Side-chain replacements in a minibinder against a DUF1284 protein

An isoleucine on a loop, just past a serine and a glycine at the end of a helix, marked the site on the target, a DUF1284 domain-containing protein from Bacillota. The second and third helices of a 90-residue minibinder both lay against it. Nothing was measured in the laboratory; all structures and effects on binding were computed.

Target sequence: MDSILIKPHHFIDIIKLYGSGIDRFVPDEKMGHDFYKVANEIIENPSIDLKLTIDGDDICKPCKKYHEQCVDLLTNIQGYISKDVYNKTLDKRIIKLYNLNDEYYTAKQLCSIIQNNKEYIFEVWNEEDNEVTQKRYELFLQGAHKFLDNI

Starting binder sequence: GLAKKLSTQIDQVEKEADELEAKNKKESDDDEIEFLLKQLKALIEAYKVKLAKAAAAGDSVALEALSKKRAKLANFLKAIRVLFRDEVNN

Backbone model:
């Protein structure tokens, strides 16, 4: 695969879960999304090219709840009902805070950019419970350290 | 010894993961929680295979590495619980 189309928040989630101890992701047969495939490719090849999107990415497009946008609903985030709208809000914040554009990044480059201003994670996920966002931050740091030390 | 202790400890992590899975299906049926628990269970299964090999071989280096990995799996379960409590409470 020459490049991966990925939402910024999906990339952060992959690094976070790598930090939680997952070295090899397994498929989700129920939902059918390709998170495991994309995650494994990134973890196994830090030099892989990523193209950022706020719309459907290579993870989402195979998912059963994807119909040109995510049709899933939120019940626990103040001011947001649509998961698609919330995720786009997160992705737009990431792009703005980290000064990203629509160029290609290697996975290593993107991980480094985010790690260099890792405190922005609290600004991106500012609607969620503080304990949840703190854990995301801690796991991302562990994952980024491990990912960037694998050359 | 260490191998028996680790076996007991990983069985406890698995039991707690199964309990959280049942609670999720009953109380929220959240697909993200289900996905994360599936990942954790795959890791627990792989851990048990590696533990059995290390114990049979008397491989103390592997057993020490498995001790550290068990702690990571327990921490992963804790992270899933934090996410689940936030979903249920909000």
């Amino acid at each position: 695969m020459d490049s991966i189309l990925i939402k910024p928040h999906h990339f952060i989630d992959i690094i976070k879960l790598y930090g939680s101890g997952i070295d090899r992701f397994v498929p989700d047969e129920k939902m059918g999304h390709d998170f495991y495939k994309v995650a494994n490719e990134i973890i196994e090849n830090p030099s892989i090219d990523l193209k950022l999107t706020i719309d459907g990415d290579d993870i989402c497009k195979p998912c059963k709840k994807y119909h040109e946008q995510c049709v899933d609903l939120l019940t626990n985030i103040q001011g947001y009902i649509s998961k698609d709208v919330y995720n786009k809000t997160l992705d737009k914040r990431i792009i703005k805070l980290y000064n990203l554009n629509d160029e290609y990044y290697t996975a290593k480059q993107l991980c480094s950019i985010i790690q260099n201003n890792k405190e922005y994670i609290f600004e991106v996920w500012n609607e969620e419970d503080n304990e949840v966002t703190q854990k995301r931050y801690e796991l991302f740091l562990q994952g980024a350290h491990k990912f960037l030390d694998n050359i | 010894g260490l191998a028996k202790k680790l076996s007991t400890q990983i069985d406890q992590v698995e039991k707690e993961a199964d309990e959280l899975e049942a609670k999720n299906k009953k109380e929220s049926d959240d697909d993200e929680i289900e996905f994360l628990l599936k990942q954790l269970k795959a890791l627990i299964e792989a851990y048990k295979v590696k533990l059995a090999k290390a114990a049979a071989a008397g491989d103390s280096v592997a057993l020490e590495a498995l001790s550290k990995k068990r702690a990571k799996l327990a921490n992963f379960l804790k992270a899933i619980r934090v996410l689940f409590r936030d979903e249920v409470n909000n």

Each variant was made from, and compared with, the best design so far, here called the working design. The first carried F35L in the second helix, where binder Phe35 rested against target Asp28, His33 and the target's own Phe35. Predicted affinity fell. The model could not place the variant reliably, but leucine plausibly lacked the broad, flat face needed to meet two target rings.

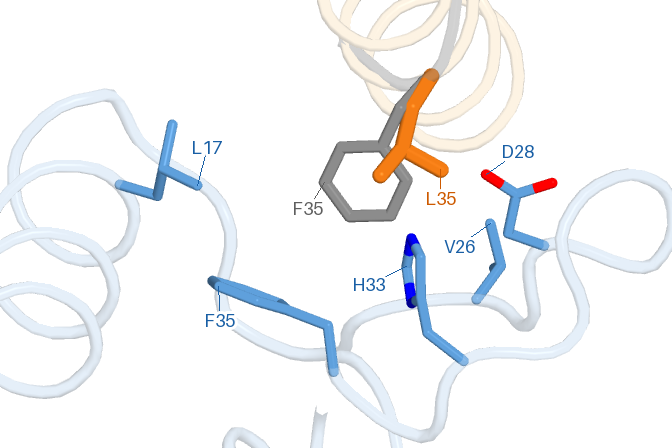
F35L overlaid on the earlier pose, with the old side chain gray, the new one orange, and target Leu17, Val26, Asp28, His33 and Phe35 blue. Throughout, dashed lines are the polar contacts of just the one model drawn; the description keeps to bonds found in a majority of the models.

One turn along, Q39F replaced a glutamine that touched target Ile22 and Phe25 and hydrogen-bonded to the backbone of Val26. The calculation disfavored it and gave no dependable complex. A phenyl ring cannot make that hydrogen bond, and its bulk may have crowded the loop.

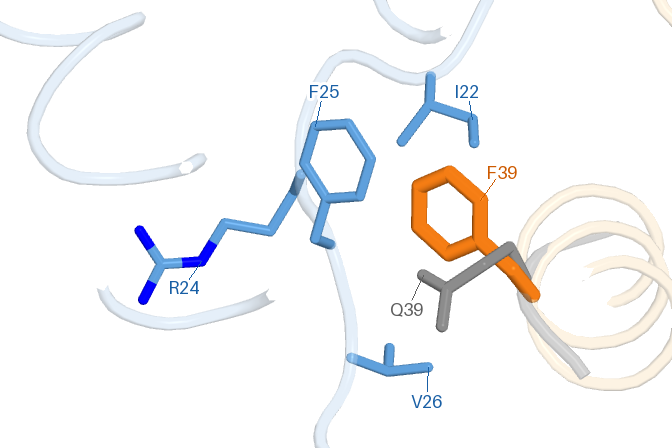
Q39F overlaid on the earlier pose, beside target Ile22, Arg24, Phe25 and Val26.

R81K, in the third helix, changed an arginine with no lasting target contact. Predicted binding was essentially unchanged, and the replacement was not kept. Lysine also made no steady contact and preserved the charge, which probably explained the indifference.

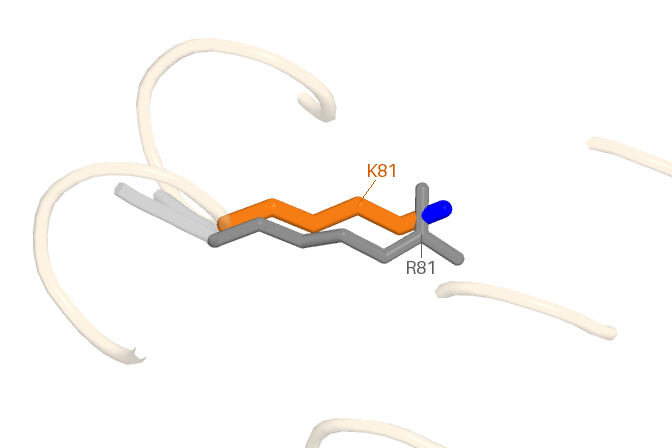
R81K, with no target residue near enough to be drawn.

F35Y/L43V/V82E/N90Q altered binder Phe35 together with Leu43, which met target Ile22, Val82, which met target Glu131 and Val132, and the terminal Asn90, which met target Asn76. The variant was predicted to bind worse. Its placement was uncertain, and although a glutamate beside target Glu131 could have been repelled, no single replacement could be blamed.

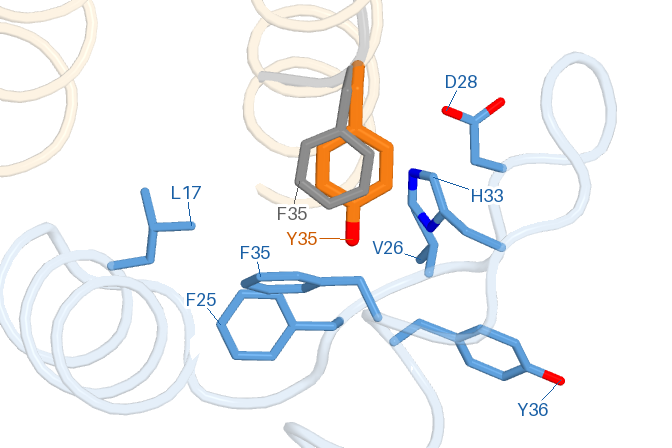
F35Y overlaid on the earlier pose, among target residues including Asp28, His33, Phe35 and Tyr36.

F35E put an acid in place of the binder ring that lay on target Asp28, His33 and Phe35. By the model, this variant was less likely to bind. No reliable arrangement emerged; presumably the glutamate sacrificed aromatic packing while bringing negative charge near Asp28.

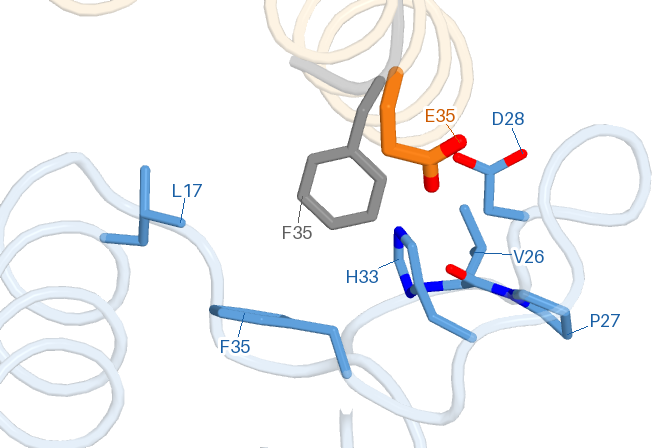
F35E overlaid on the earlier pose, near target Val26, Pro27, Asp28, His33 and Phe35.

In the third helix, F76M replaced a ring that spanned target Leu17, Ser20 and Ile22. It was predicted to impair binding, so the starting sequence remained the working design. The new contacts were unresolved, but a flexible methionine may have covered this patch less well than a rigid ring.

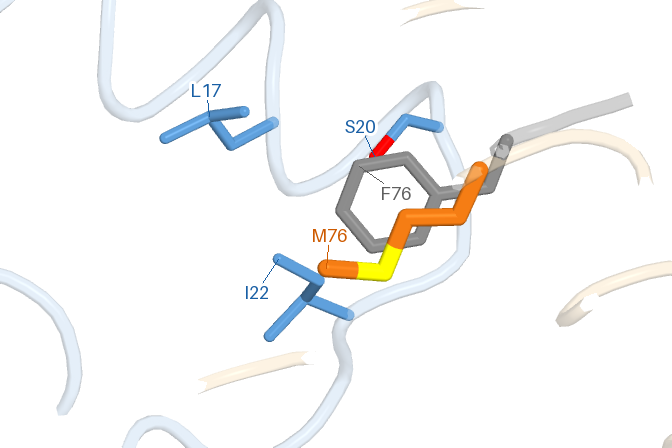
F76M with target Leu17, Ser20 and Ile22.

E87R reversed the charge of a residue near the end of the third helix that only grazed target Asn76. Predicted affinity rose sharply, and the variant became the working design. Arg87 settled against Asn76, and binder Lys72 gained contact with target Gly21. These modest additions hardly explained so large a change; a positive charge may have better suited the acidic target stretch containing Glu128, Asp129 and Glu131.

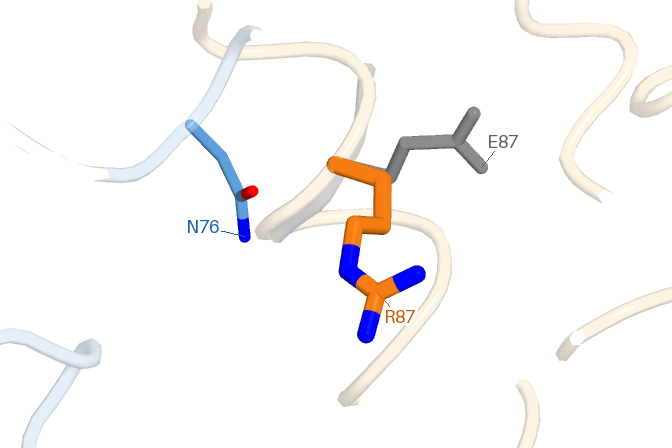
E87R beside target Asn76.

F35N/Q39V/K69Q/R87L changed binder Phe35 and Gln39, which both met the long target loop, Lys69, which hydrogen-bonded to the backbone of target Gly21, and Arg87, which lay on target Asn76. The calculation strongly disfavored the combination. No trustworthy complex was obtained, and the loss could not be apportioned among the ring, hydrogen-bonding groups and charges removed together.

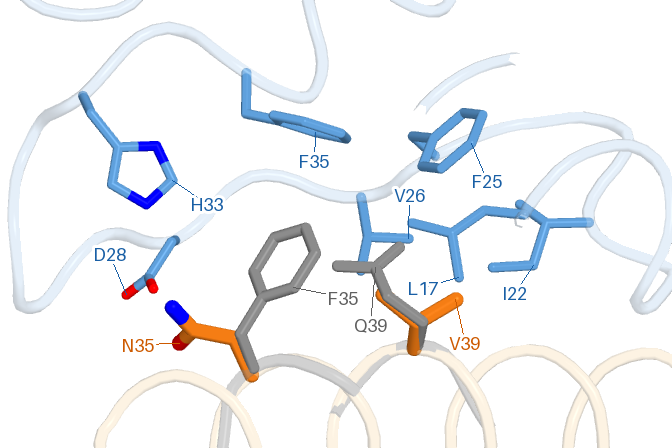
F35N/Q39V overlaid on the earlier pose, with target Ile22, Phe25, Val26, Asp28, His33 and Phe35.

F76Q substituted an amide for the ring over target Leu17, Ser20 and Ile22. Predicted affinity fell. Gln76 still reached Ser20 and Ile22 but not Leu17, while binder Leu43 lost target Ile22, and binder Lys69 and Lys72 lost target Gly21. Together with the methionine result, this suggested that the ring's size and shape helped seat the surrounding interface.

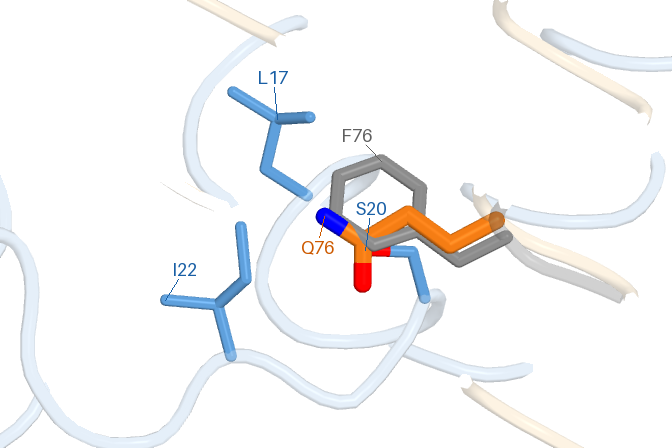
F76Q with target Leu17, Ser20 and Ile22.

V82R placed a long, charged side chain where valine had nestled against target Glu131 and Val132. The variant was predicted to bind far worse and could not be positioned with confidence. Arginine might have paired with Glu131, so the result implied that a compact nonpolar fit mattered more here than complementary charge.

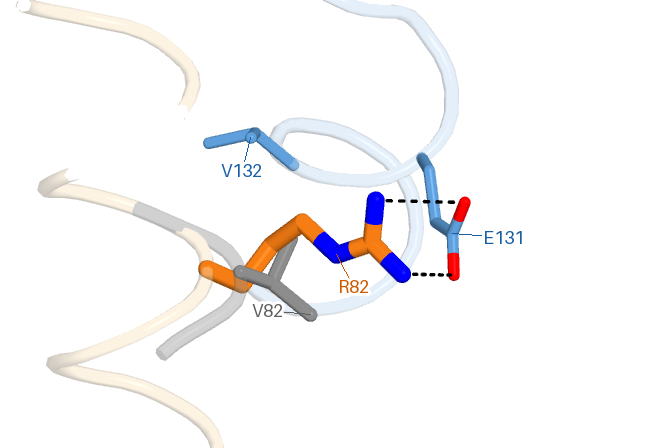
V82R next to target Glu131 and Val132.

K72I removed a third-helix lysine that touched target Gly21 and sat near the like charge of target Lys146. The prediction scarcely moved, and the working design was retained. Ile72 only brushed target Ser20 and Gly21, while binder Lys69 gained a salt bridge to target Asp23. Better electrostatics may have been offset by looser packing.

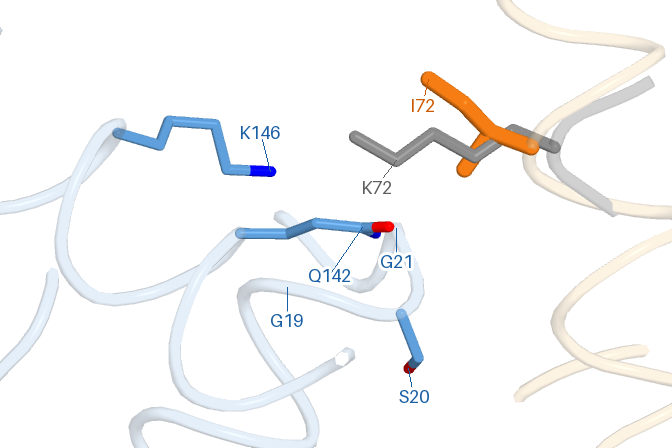
K72I with target Gly19, Ser20, Gly21, Gln142 and Lys146.

Farther along that helix, D86S replaced an aspartate lying against target Val132 and the similarly charged Asp129. It was predicted to improve binding and was carried forward. Ser86 stayed against Asp129 and hydrogen-bonded to it, so the small hydroxyl probably turned a repulsion into an attraction.

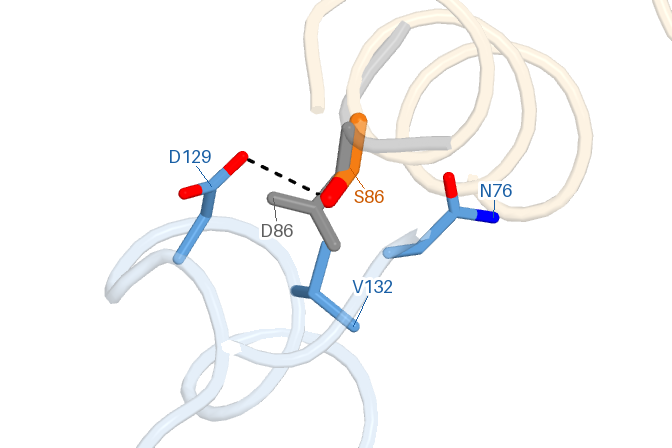
D86S with target Asn76, Asp129 and Val132.

L36E introduced an acid in the second helix, where leucine had contacted target Leu17. The calculation favored it, and it joined the working design. Glu36 kept the Leu17 contact and formed a salt bridge with target Lys16, its methylenes apparently supplying the packing while its carboxylate reached the charge. Elsewhere, binder Arg87 paired with target Glu128, although binder Leu43 lost target Ile22 and binder Lys69 lost its hydrogen bond to target Gly21.

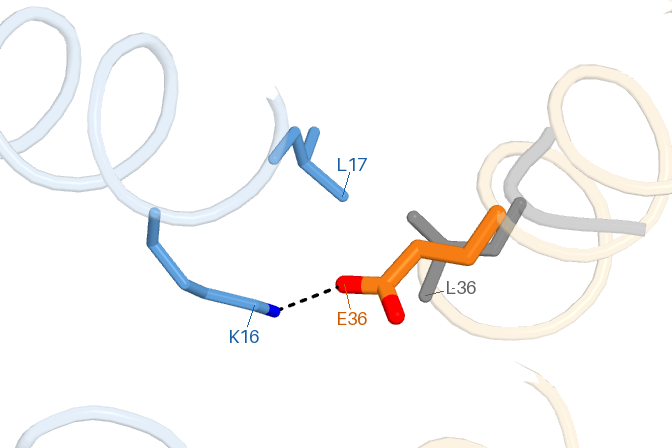
L36E beside target Lys16 and Leu17.

In S28L/E34D/L43A/K72I, the binder residues replaced were Ser28, in the first helix and without steady target contact, Glu34, salt-bridged to target Lys30, Leu43, now against target Gly21, and Lys72, near target Lys146. Predicted affinity rose, and all four replacements were kept. Leu28 made no lasting contact, Asp34 lost the salt bridge and lay near the like-charged target Asp28, and Ala43 only skimmed target Gly21 and Ile22. Ile72, however, rested on target Ser20, and binder Lys69 engaged target Gly21 and Asp23. Closer seating at this loop may have outweighed the losses, but no one replacement could be credited, and K72I alone had been neutral in an earlier background.

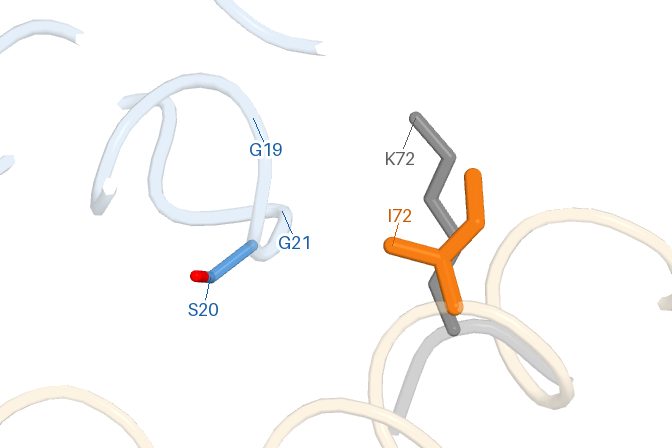
K72I in the combined variant, with target Gly19, Ser20 and Gly21.

A79S added a hydroxyl to a third-helix alanine lying against target Lys135. The variant was about as likely to bind, by the model, and was not adopted. Ser79 kept that contact, binder Asn75 hydrogen-bonded to the same lysine, and binder Arg87 touched target Asn76 again, while binder Asp31 came near the like charge of target Asp72. Either small side chain seemed to fit.

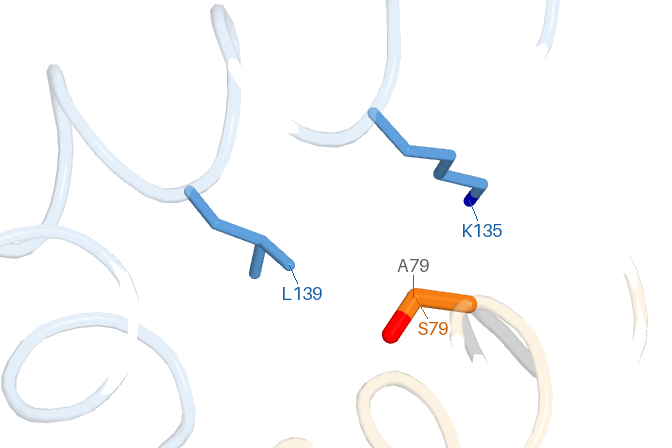
A79S with target Lys135 and Leu139.

The best design overall therefore carried S28L/E34D/L36E/L43A/K72I/D86S/E87R. It was predicted to bind far better than the start, and its interface was modelled with confidence.

Final binder sequence: GLAKKLSTQIDQVEKEADELEAKNKKELDDDEIDFELKQLKAAIEAYKVKLAKAAAAGDSVALEALSKKRAILANFLKAIRVLFRSRVNN

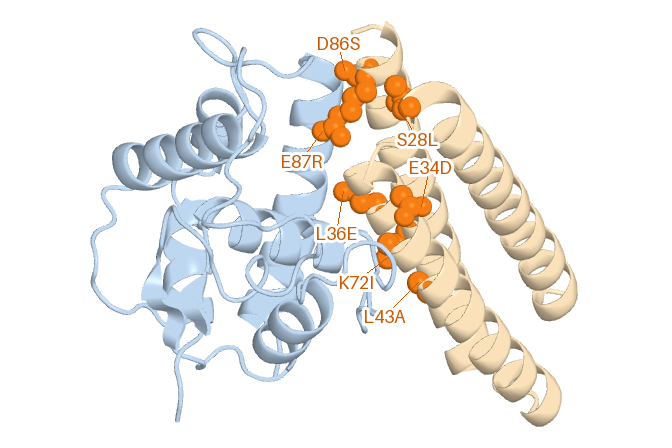
The whole final complex, with the target pale blue, the binder pale orange and the side chains that differ from the start as orange spheres.

Taken together, the predictions favored a binder with two phenylalanine anchors: Phe35 against target Asp28, His33 and Phe35, and Phe76 across target Leu17, Ser20 and Ile22. They also favored Gln39, whose amide reached the backbone of target Val26, and the compact Val82 against target Glu131 and Val132. Around these positions they preferred side chains matched to the local charge, with Glu36 at target Lys16, a small hydrogen-bonding Ser86 at target Asp129, and Arg87 near target Glu128. Binder positions 79 and 81 tolerated conservative replacements. The choices to avoid, by the same predictions, were nonaromatic residues at binder positions 35 and 76, a bulky ring at 39, a long charged side chain at 82, and acids at 86 and 87, where the target was already acidic.